Antibody Fv design against a putative regulator protein

The binder covers a mostly helical surface of a putative regulator protein, spanning the target's first helix, the loop after it, a short turn in mid-sequence and helices toward the C-terminus. All structures and outcomes here are computed, so every binding verdict is a prediction and none is a measurement.

Target sequence: MYQSELLDAYKKAKNYVQDKQIAHDLNVNASRISEMRKGRRYISDSEAVFLAENSGIDPEIALLGCHADRNENPHIKGMWENIAKKV

Starting Fv: VH: QVQLLESGGGLVQPGRSLRLSCAASGFPLGKFIMHWVRQPPGKGLEWVSGSSSLGGKTVYADSVKGRFTISRDSAKNSLHLQMNSLRVEDTALYYCAKFVFYLVFSGRLTWHSYIWGQGTMVTVSS VL: AIRMTQSPSSLSASVGDRVTITCRASQSVNKYLNWYQQKPGKAPNLLIYAASNLASGVPSRFSGSGSGTDFTLTISSLQPEDFATYYCQQTISNPDTFGGGTKVEIK

Backbone model:
Amino acid sequence: MYQSELLDAYKKAKNYVQDKQIAHDLNVNASRISEMRKGRRYISDSEAVFLAENSGIDPEIALLGCHADRNENPHIKGMWENIAKKV
Amino acid sequence: QVQLLESGGGLVQPGRSLRLSCAASGFPLGKFIMHWVRQPPGKGLEWVSGSSSLGGKTVYADSVKGRFTISRDSAKNSLHLQMNSLRVEDTALYYCAKFVFYLVFSGRLTWHSYIWGQGTMVTVSS
Amino acid sequence: AIRMTQSPSSLSASVGDRVTITCRASQSVNKYLNWYQQKPGKAPNLLIYAASNLASGVPSRFSGSGSGTDFTLTISSLQPEDFATYYCQQTISNPDTFGGGTKVEIK
């Protein structure tokens, strides 16, 4: 999932070793980060922007990627992915 | 266009100090992971130090801990390496490097790479 | 830190030769493995990212393969401009680490 890669990017940008450090910065429980990685919970738009801005990633691309994660229809998911390529 | 320009190298005696600078253009340096990497003449690349993005930690290779300090100057958009207690084995070409995340949405491919400066030569000898 | 073992350390080859360089990581780096080309007096240039993807402007005679711990860079038909030193680099965990380099020389 795009959101799991975004969490990895933030972790590397902050030089963190544990996901609980991400949880602290987002003011959430560590279990919420684990659920996000498993795709059982979606990263919010505000969380996606925060993670991207602190990782040197374009927050608009992050929003598109995380939005595509929320879509289970492969055709619609592909449309969001194509939009991200255009920007 | 992203560019990195290192300066401050030179010939110094062992035990002395030198301060390297890396001027960044085309991007706000504070938002990115930045590294110093060195290459002794005729030898391979050795990572020296890294500074994570805003508010993040600094890390050092064991060979330079306690002697070298990495820092940023947001006003000048520059990265610095303060090198104290220099040794002959610190002789190297010192590169500034920008770490770049490429979260390619299509195909869910991610990659990481460095964008390198030209390097500045530090020679430590009697 | 993840150790990167690169082989051979040097090789001699002729224009037109097929050249293969290997890189082994001390633990899995997934596909977060770059290959750089460095010519004397120049900074490294990215050739391959994510183990197998050509960087922009890189000729198709270069290819990369592998995942996990074992990686290969191949030059299918060596050209005069390919005589350089090649480095692998992992970026999965800090500190980023490099292989020892492979110097490709004219025979």

Numbering runs sequentially along each chain, without an antibody numbering scheme. Residues labeled heavy-chain or light-chain belong to the binder, as do all substitutions; other residues are the target's. Each trial modifies the current lead, initially the starting Fv, and is compared with it.

1. Heavy-chain F32Y and F99L alter rings that rest against Gly56 and Lys12, respectively. The variant's predicted interaction keeps the strength of the current lead, which stays in place. Both contacts survive, and heavy-chain Val59 now lies against Asn15. Neither contact seems to require phenylalanine specifically.

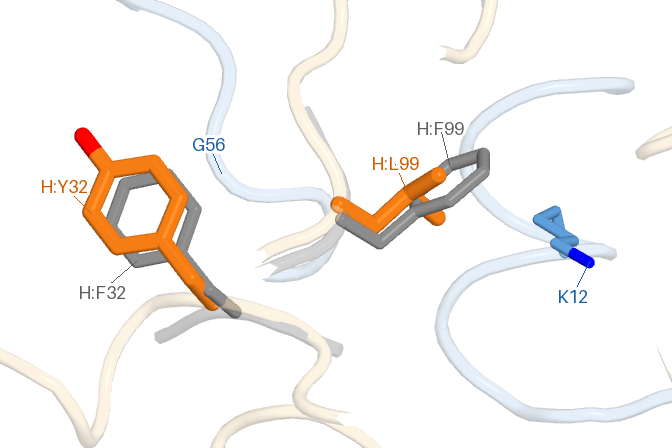
Heavy-chain F32Y and F99L with target Lys12 and Gly56, with old side chains in gray, new ones in orange and target residues in blue. In every panel, a dashed line is a polar contact in that particular model; only those that persist from model to model count as bonds in the text.

2. Heavy-chain F99Q puts an amide in place of the ring beside Lys12. The substitution is predicted to weaken binding and is dropped. The variant cannot be placed on the target with confidence, so contacts offer no explanation.

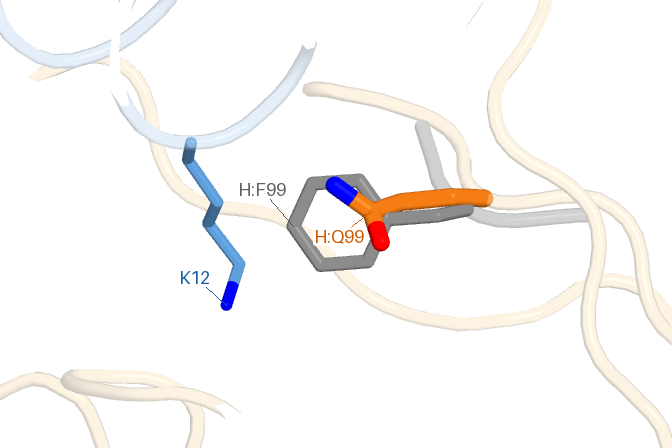
Heavy-chain F99Q with target Lys12, the variant overlaid on the earlier design's pose.

3. Heavy-chain F99T replaces the same ring against Lys12 with a short, branched side chain. Under F99T, predicted binding is about unchanged, and the current lead stands. Heavy-chain Thr99 has no consistent partner, while light-chain Asn94 trades a hydrogen bond to Lys12 for packing against it. The ring's contact appears dispensable, so its loss alone would not explain the glutamine result.

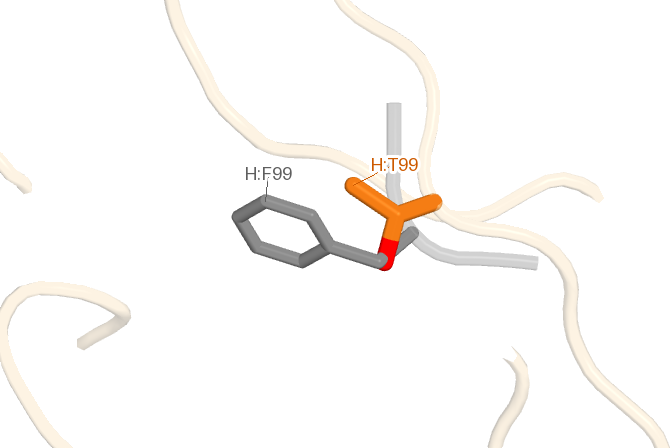
Heavy-chain F99T, with the old binder overlaid on the new pose.

4. Heavy-chain V59T adds polarity to a CDR-H2 residue that grazes Asn15. The variant should bind more tightly, by prediction, and becomes the current lead. The threonine still only grazes Asn15, but light-chain Asn94 gains packing against that residue and heavy-chain Phe101 reaches Ser55. A hydroxyl plausibly suits the neighboring amide better than a methyl does, at almost the same size.

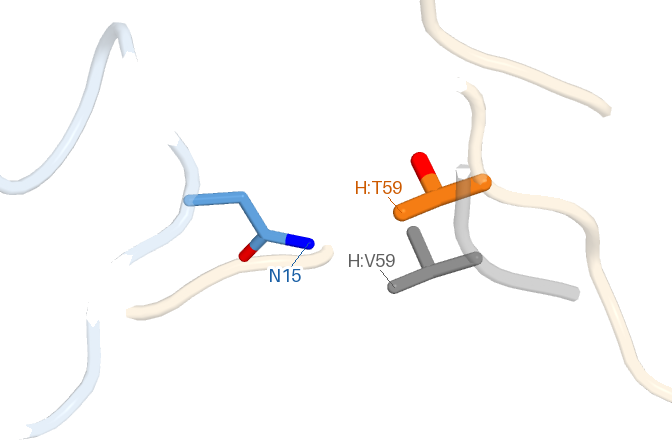
Heavy-chain V59T with target Asn15.

5. Heavy-chain F101I changes a CDR-H3 ring that contacts Ala9, Lys12, Ser55 and Ile57. The binder bearing it is predicted to hold the target less well, and it is set aside. Isoleucine retains only Ala9. Heavy-chain Phe105 gains Leu64, but the backbone hydrogen bond from heavy-chain Lys31 to Gly56 disappears. In this pose, the shorter side chain apparently cannot span the space the ring fills.

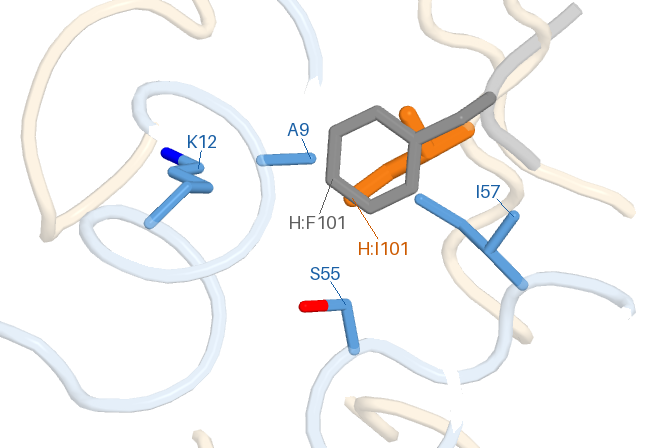
Heavy-chain F101I with target Ala9, Lys12, Ser55 and Ile57.

6. Heavy-chain I33L reshapes a side chain lying against Lys12 and Ala13, while heavy-chain S52G removes one that brushes Ala13 and Lys14. With both introduced, binding is expected to improve, and the pair enters the current lead. Leucine keeps both partners, and glycine also brushes Asn15. New backbone hydrogen bonds join heavy-chain Ser53 to Ala13 and heavy-chain Lys57 to Lys14 and Asn15, although some packing with Asn54, Ser55 and Asn15 is lost. CDR-H2 may now have room to settle against the target's backbone, but neither substitution can be credited alone.

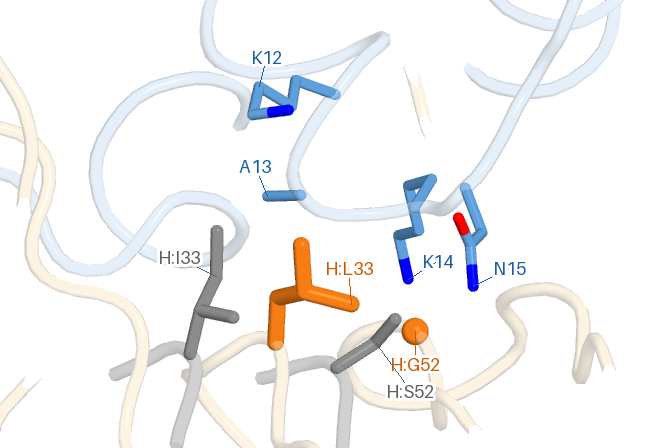
Heavy-chain I33L and S52G with target Lys12, Ala13, Lys14 and Asn15.

7. Light-chain N94P replaces a CDR-L3 residue that hydrogen-bonds to Asn15 and to both the backbone and side chain of Lys12. The modeled interaction loses strength against the current lead, so asparagine stays. Proline only makes packing contacts, with Asn15 and Val17. Elsewhere, heavy-chain Leu109 takes over from heavy-chain Thr110 at Glu5, and light-chain Tyr32 bonds to Asp8. These gains seem unable to repay the lost bonds, as proline has no hydrogen to donate.

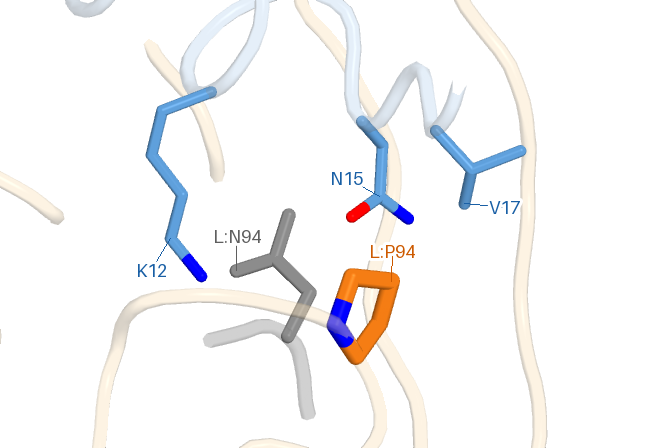
Light-chain N94P with target Lys12, Asn15 and Val17.

8. Heavy-chain F105W enlarges a ring nestled among Tyr2, Leu64, Gly65, Ala68, Trp80, Glu81 and Ala84. The substitution leaves predicted binding about as it is and is not retained. Tryptophan lies against Lys85 instead, and heavy-chain Thr110 loses its hydrogen bond to Glu5. The indole may be too large for the pocket, though the contacts do not explain why leaving it costs so little.

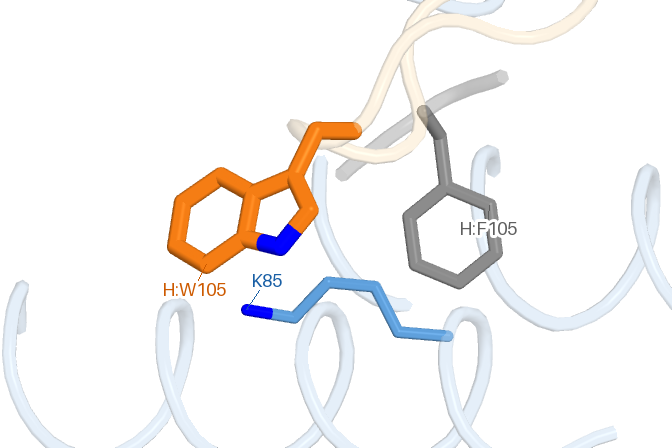
Heavy-chain F105W with target Lys85, the old binder overlaid on the new pose.

9. Light-chain S93Y places a large ring where serine only skims Lys12. Under S93Y, modeled binding is essentially unaffected, and serine is kept. Tyrosine is just as peripheral, suggesting that its added bulk points away from the interface.

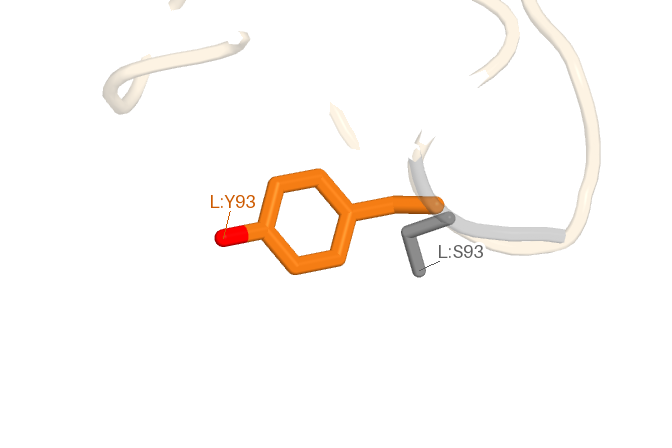
Light-chain S93Y in close-up.

10. Heavy-chain G56D and T58S change CDR-H2 residues in light contact with the target, the first at Lys14 and Tyr16 and the second at Asn15. The variant is predicted to bind less tightly and is discarded. Neither new residue holds a contact. Heavy-chain Leu54 and Lys57 lose their backbone bonds to Lys14, and heavy-chain Leu33 leaves Ala13, although heavy-chain Ser53 gains a bond there. Replacing a flexible glycine could distort the turn, but the two effects cannot be separated.

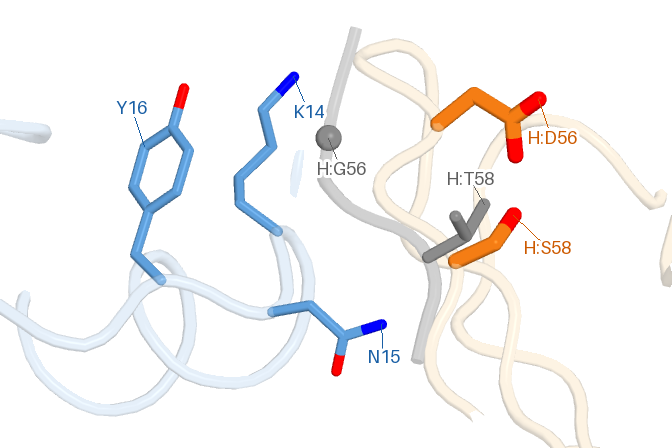
Heavy-chain G56D and T58S with target Lys14, Asn15 and Tyr16.

11. Heavy-chain G52E adds a charged side chain close to Ala13, Lys14 and Asn15, while heavy-chain T58G removes one that grazes Asn15. This binder is predicted to hold the target far less well and is rejected. Glutamate presses against Asn15, and the new glycine has no lasting contact. The same backbone bonds to Lys14 vanish, along with the contact between heavy-chain Leu33 and Lys12. Glutamate may wedge the loop away, or losing threonine may loosen it, or both.

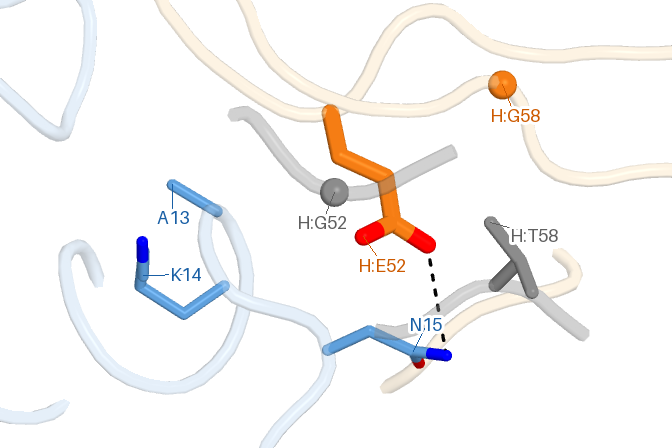
Heavy-chain G52E and T58G with target Ala13, Lys14 and Asn15.

12. Light-chain T91I alters a residue whose backbone hydrogen-bonds to Lys12. If it is introduced, binding is expected to stay about the same, so the current lead remains. The bond persists, presumably because it needs no particular side chain. Heavy-chain Leu103 gains Ile61, and heavy-chain Leu109 reaches Tyr2 and replaces heavy-chain Thr110 at Glu5, with no net predicted benefit.

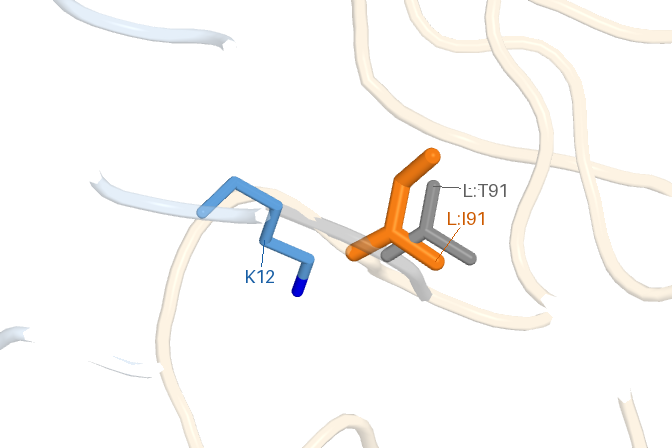
Light-chain T91I with target Lys12.

13. Light-chain N94H substitutes an imidazole for the amide that bridges Lys12 and Asn15. The computed interaction loses strength against the current lead, and asparagine again stays. Histidine contacts and hydrogen-bonds to Asn15 but lets go of Lys12, while Glu5 switches partners as it does with proline. Both replacements forfeit the Lys12 bonds, which makes that loss the likely cause.

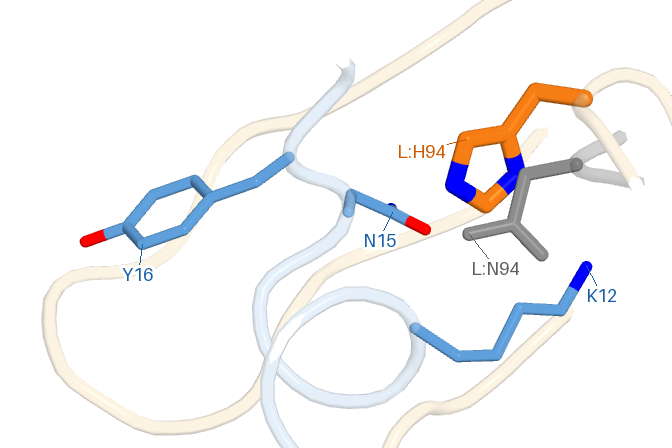
Light-chain N94H with target Lys12, Asn15 and Tyr16.

14. Heavy-chain S106G removes a small side chain at the fringe of Glu81 and Lys85. The substitution leaves modeled binding much as it is and is not adopted. Glycine still brushes Glu81, and the hydroxyl appears to contribute little.

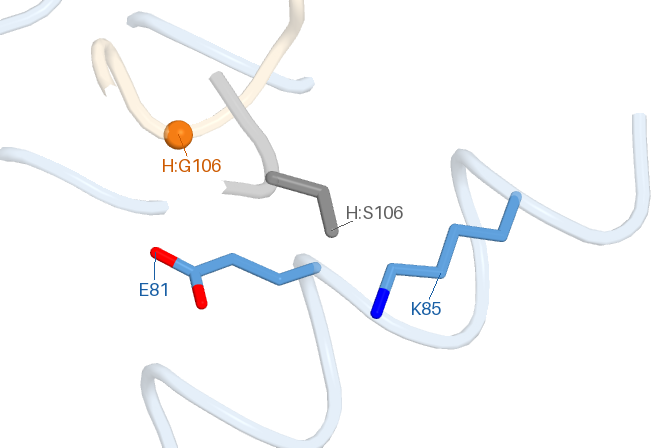
Heavy-chain S106G with target Glu81 and Lys85.

15. Heavy-chain R108K exchanges positive side chains at a position loosely touching Met1, Tyr2 and Glu5. Under R108K, predicted binding is about unchanged, and arginine stays. Lysine finds no persistent partner, so the glancing contacts of arginine probably matter little.

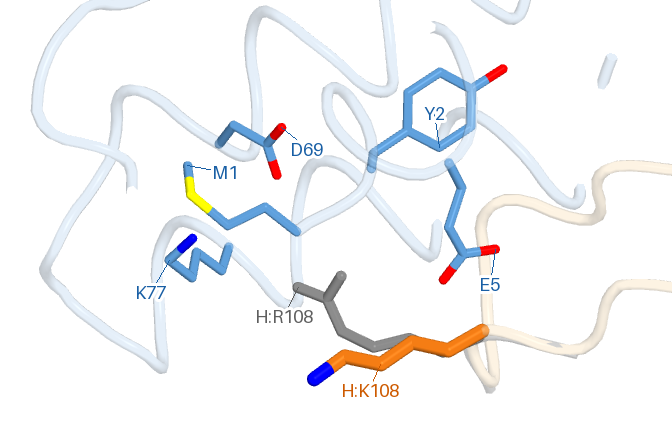
Heavy-chain R108K with target Met1, Tyr2 and Glu5.

16. Heavy-chain L103I shifts the branch point of a side chain resting against Tyr2 and Ile57. The variant is expected to bind as well as the current lead, which is kept. Both contacts remain, suggesting that this greasy patch accepts either shape.

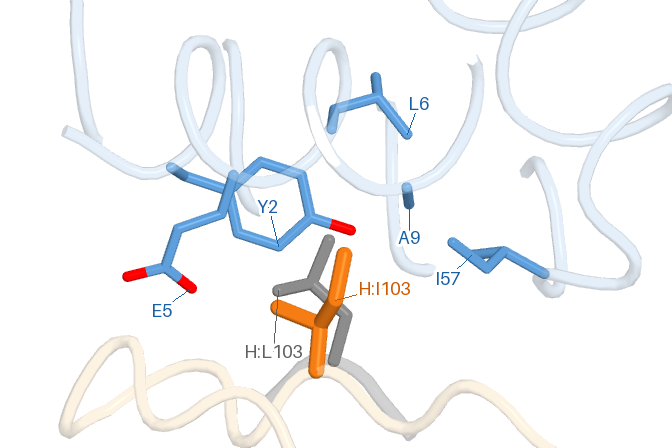
Heavy-chain L103I with target Tyr2 and Ile57.

17. Heavy-chain F101I returns, now in a current lead whose ring contacts only Ala9 and Ile57. The binder bearing it is predicted to hold the target better and becomes the current lead. Isoleucine gives up Ile57 but fits against Ala9, Lys12 and Ala13, and light-chain Asn94 adds packing against Lys12. The only sequence differences from trial 5 are heavy-chain I33L and S52G, which probably reseat the binder so that a compact side chain suits the helix face.

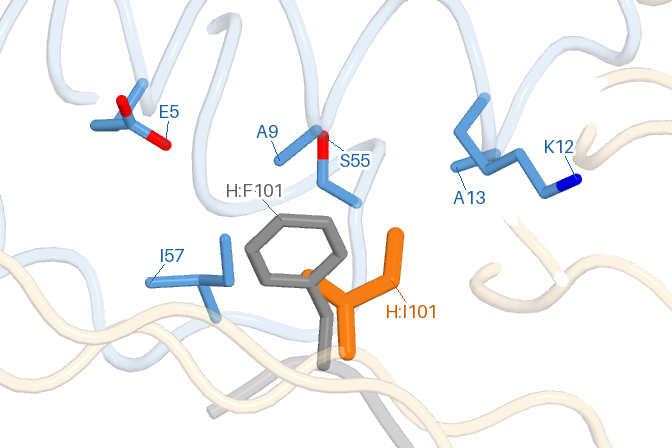
Heavy-chain F101I with target Ala9, Lys12, Ala13 and Ile57.

The best design overall carries heavy-chain I33L, S52G, V59T and F101I, with the light chain unchanged. Its interface is modeled with confidence, and it is predicted to bind far better than the starting Fv.

Final Fv: VH: QVQLLESGGGLVQPGRSLRLSCAASGFPLGKFLMHWVRQPPGKGLEWVSGSGSLGGKTTYADSVKGRFTISRDSAKNSLHLQMNSLRVEDTALYYCAKFVIYLVFSGRLTWHSYIWGQGTMVTVSS VL: AIRMTQSPSSLSASVGDRVTITCRASQSVNKYLNWYQQKPGKAPNLLIYAASNLASGVPSRFSGSGSGTDFTLTISSLQPEDFATYYCQQTISNPDTFGGGTKVEIK

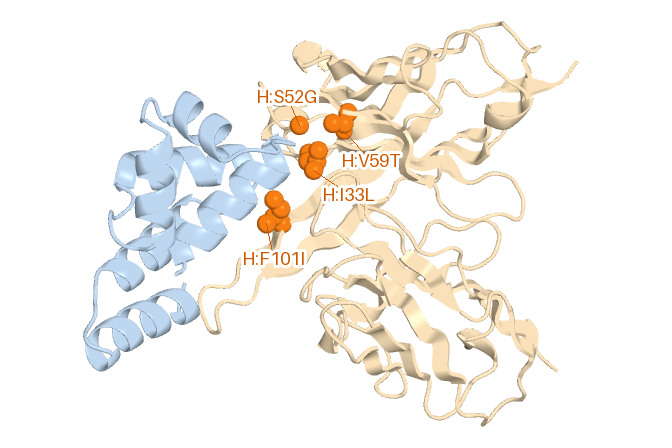
The whole final complex, with the target in pale blue, the binder in pale orange and side chains that differ from the start as orange spheres.

The predictions favor a binder centered on target Lys12 through Asn15. Lys12 takes a salt bridge from light-chain Asp96, a backbone bond from light-chain position 91 and a hydrogen bond from light-chain Asn94, whose amide also reaches Asn15. The target's Ala13 to Asn15 stretch suits close backbone pairing with CDR-H2 and a small hydroxyl at heavy-chain 59, which bonds to Asn15 in the final model. Heavy-chain Leu33 and Gly52 are favored together, and isoleucine at heavy-chain 101 is favored only in their company. Hydrophobic side chains at heavy-chain 103 and 105 cover the Tyr2 and Ile57 patch and the pocket around Trp80, though the alternatives tried there bring no predicted gain.

The predictions argue against proline or histidine at light-chain 94, glutamine at heavy-chain 99 and paired CDR-H2 changes that replace a glycine with an acid and trim heavy-chain Thr58. Above all, they favor preserving the hydrogen bonds to Lys12 and the backbone of Lys14.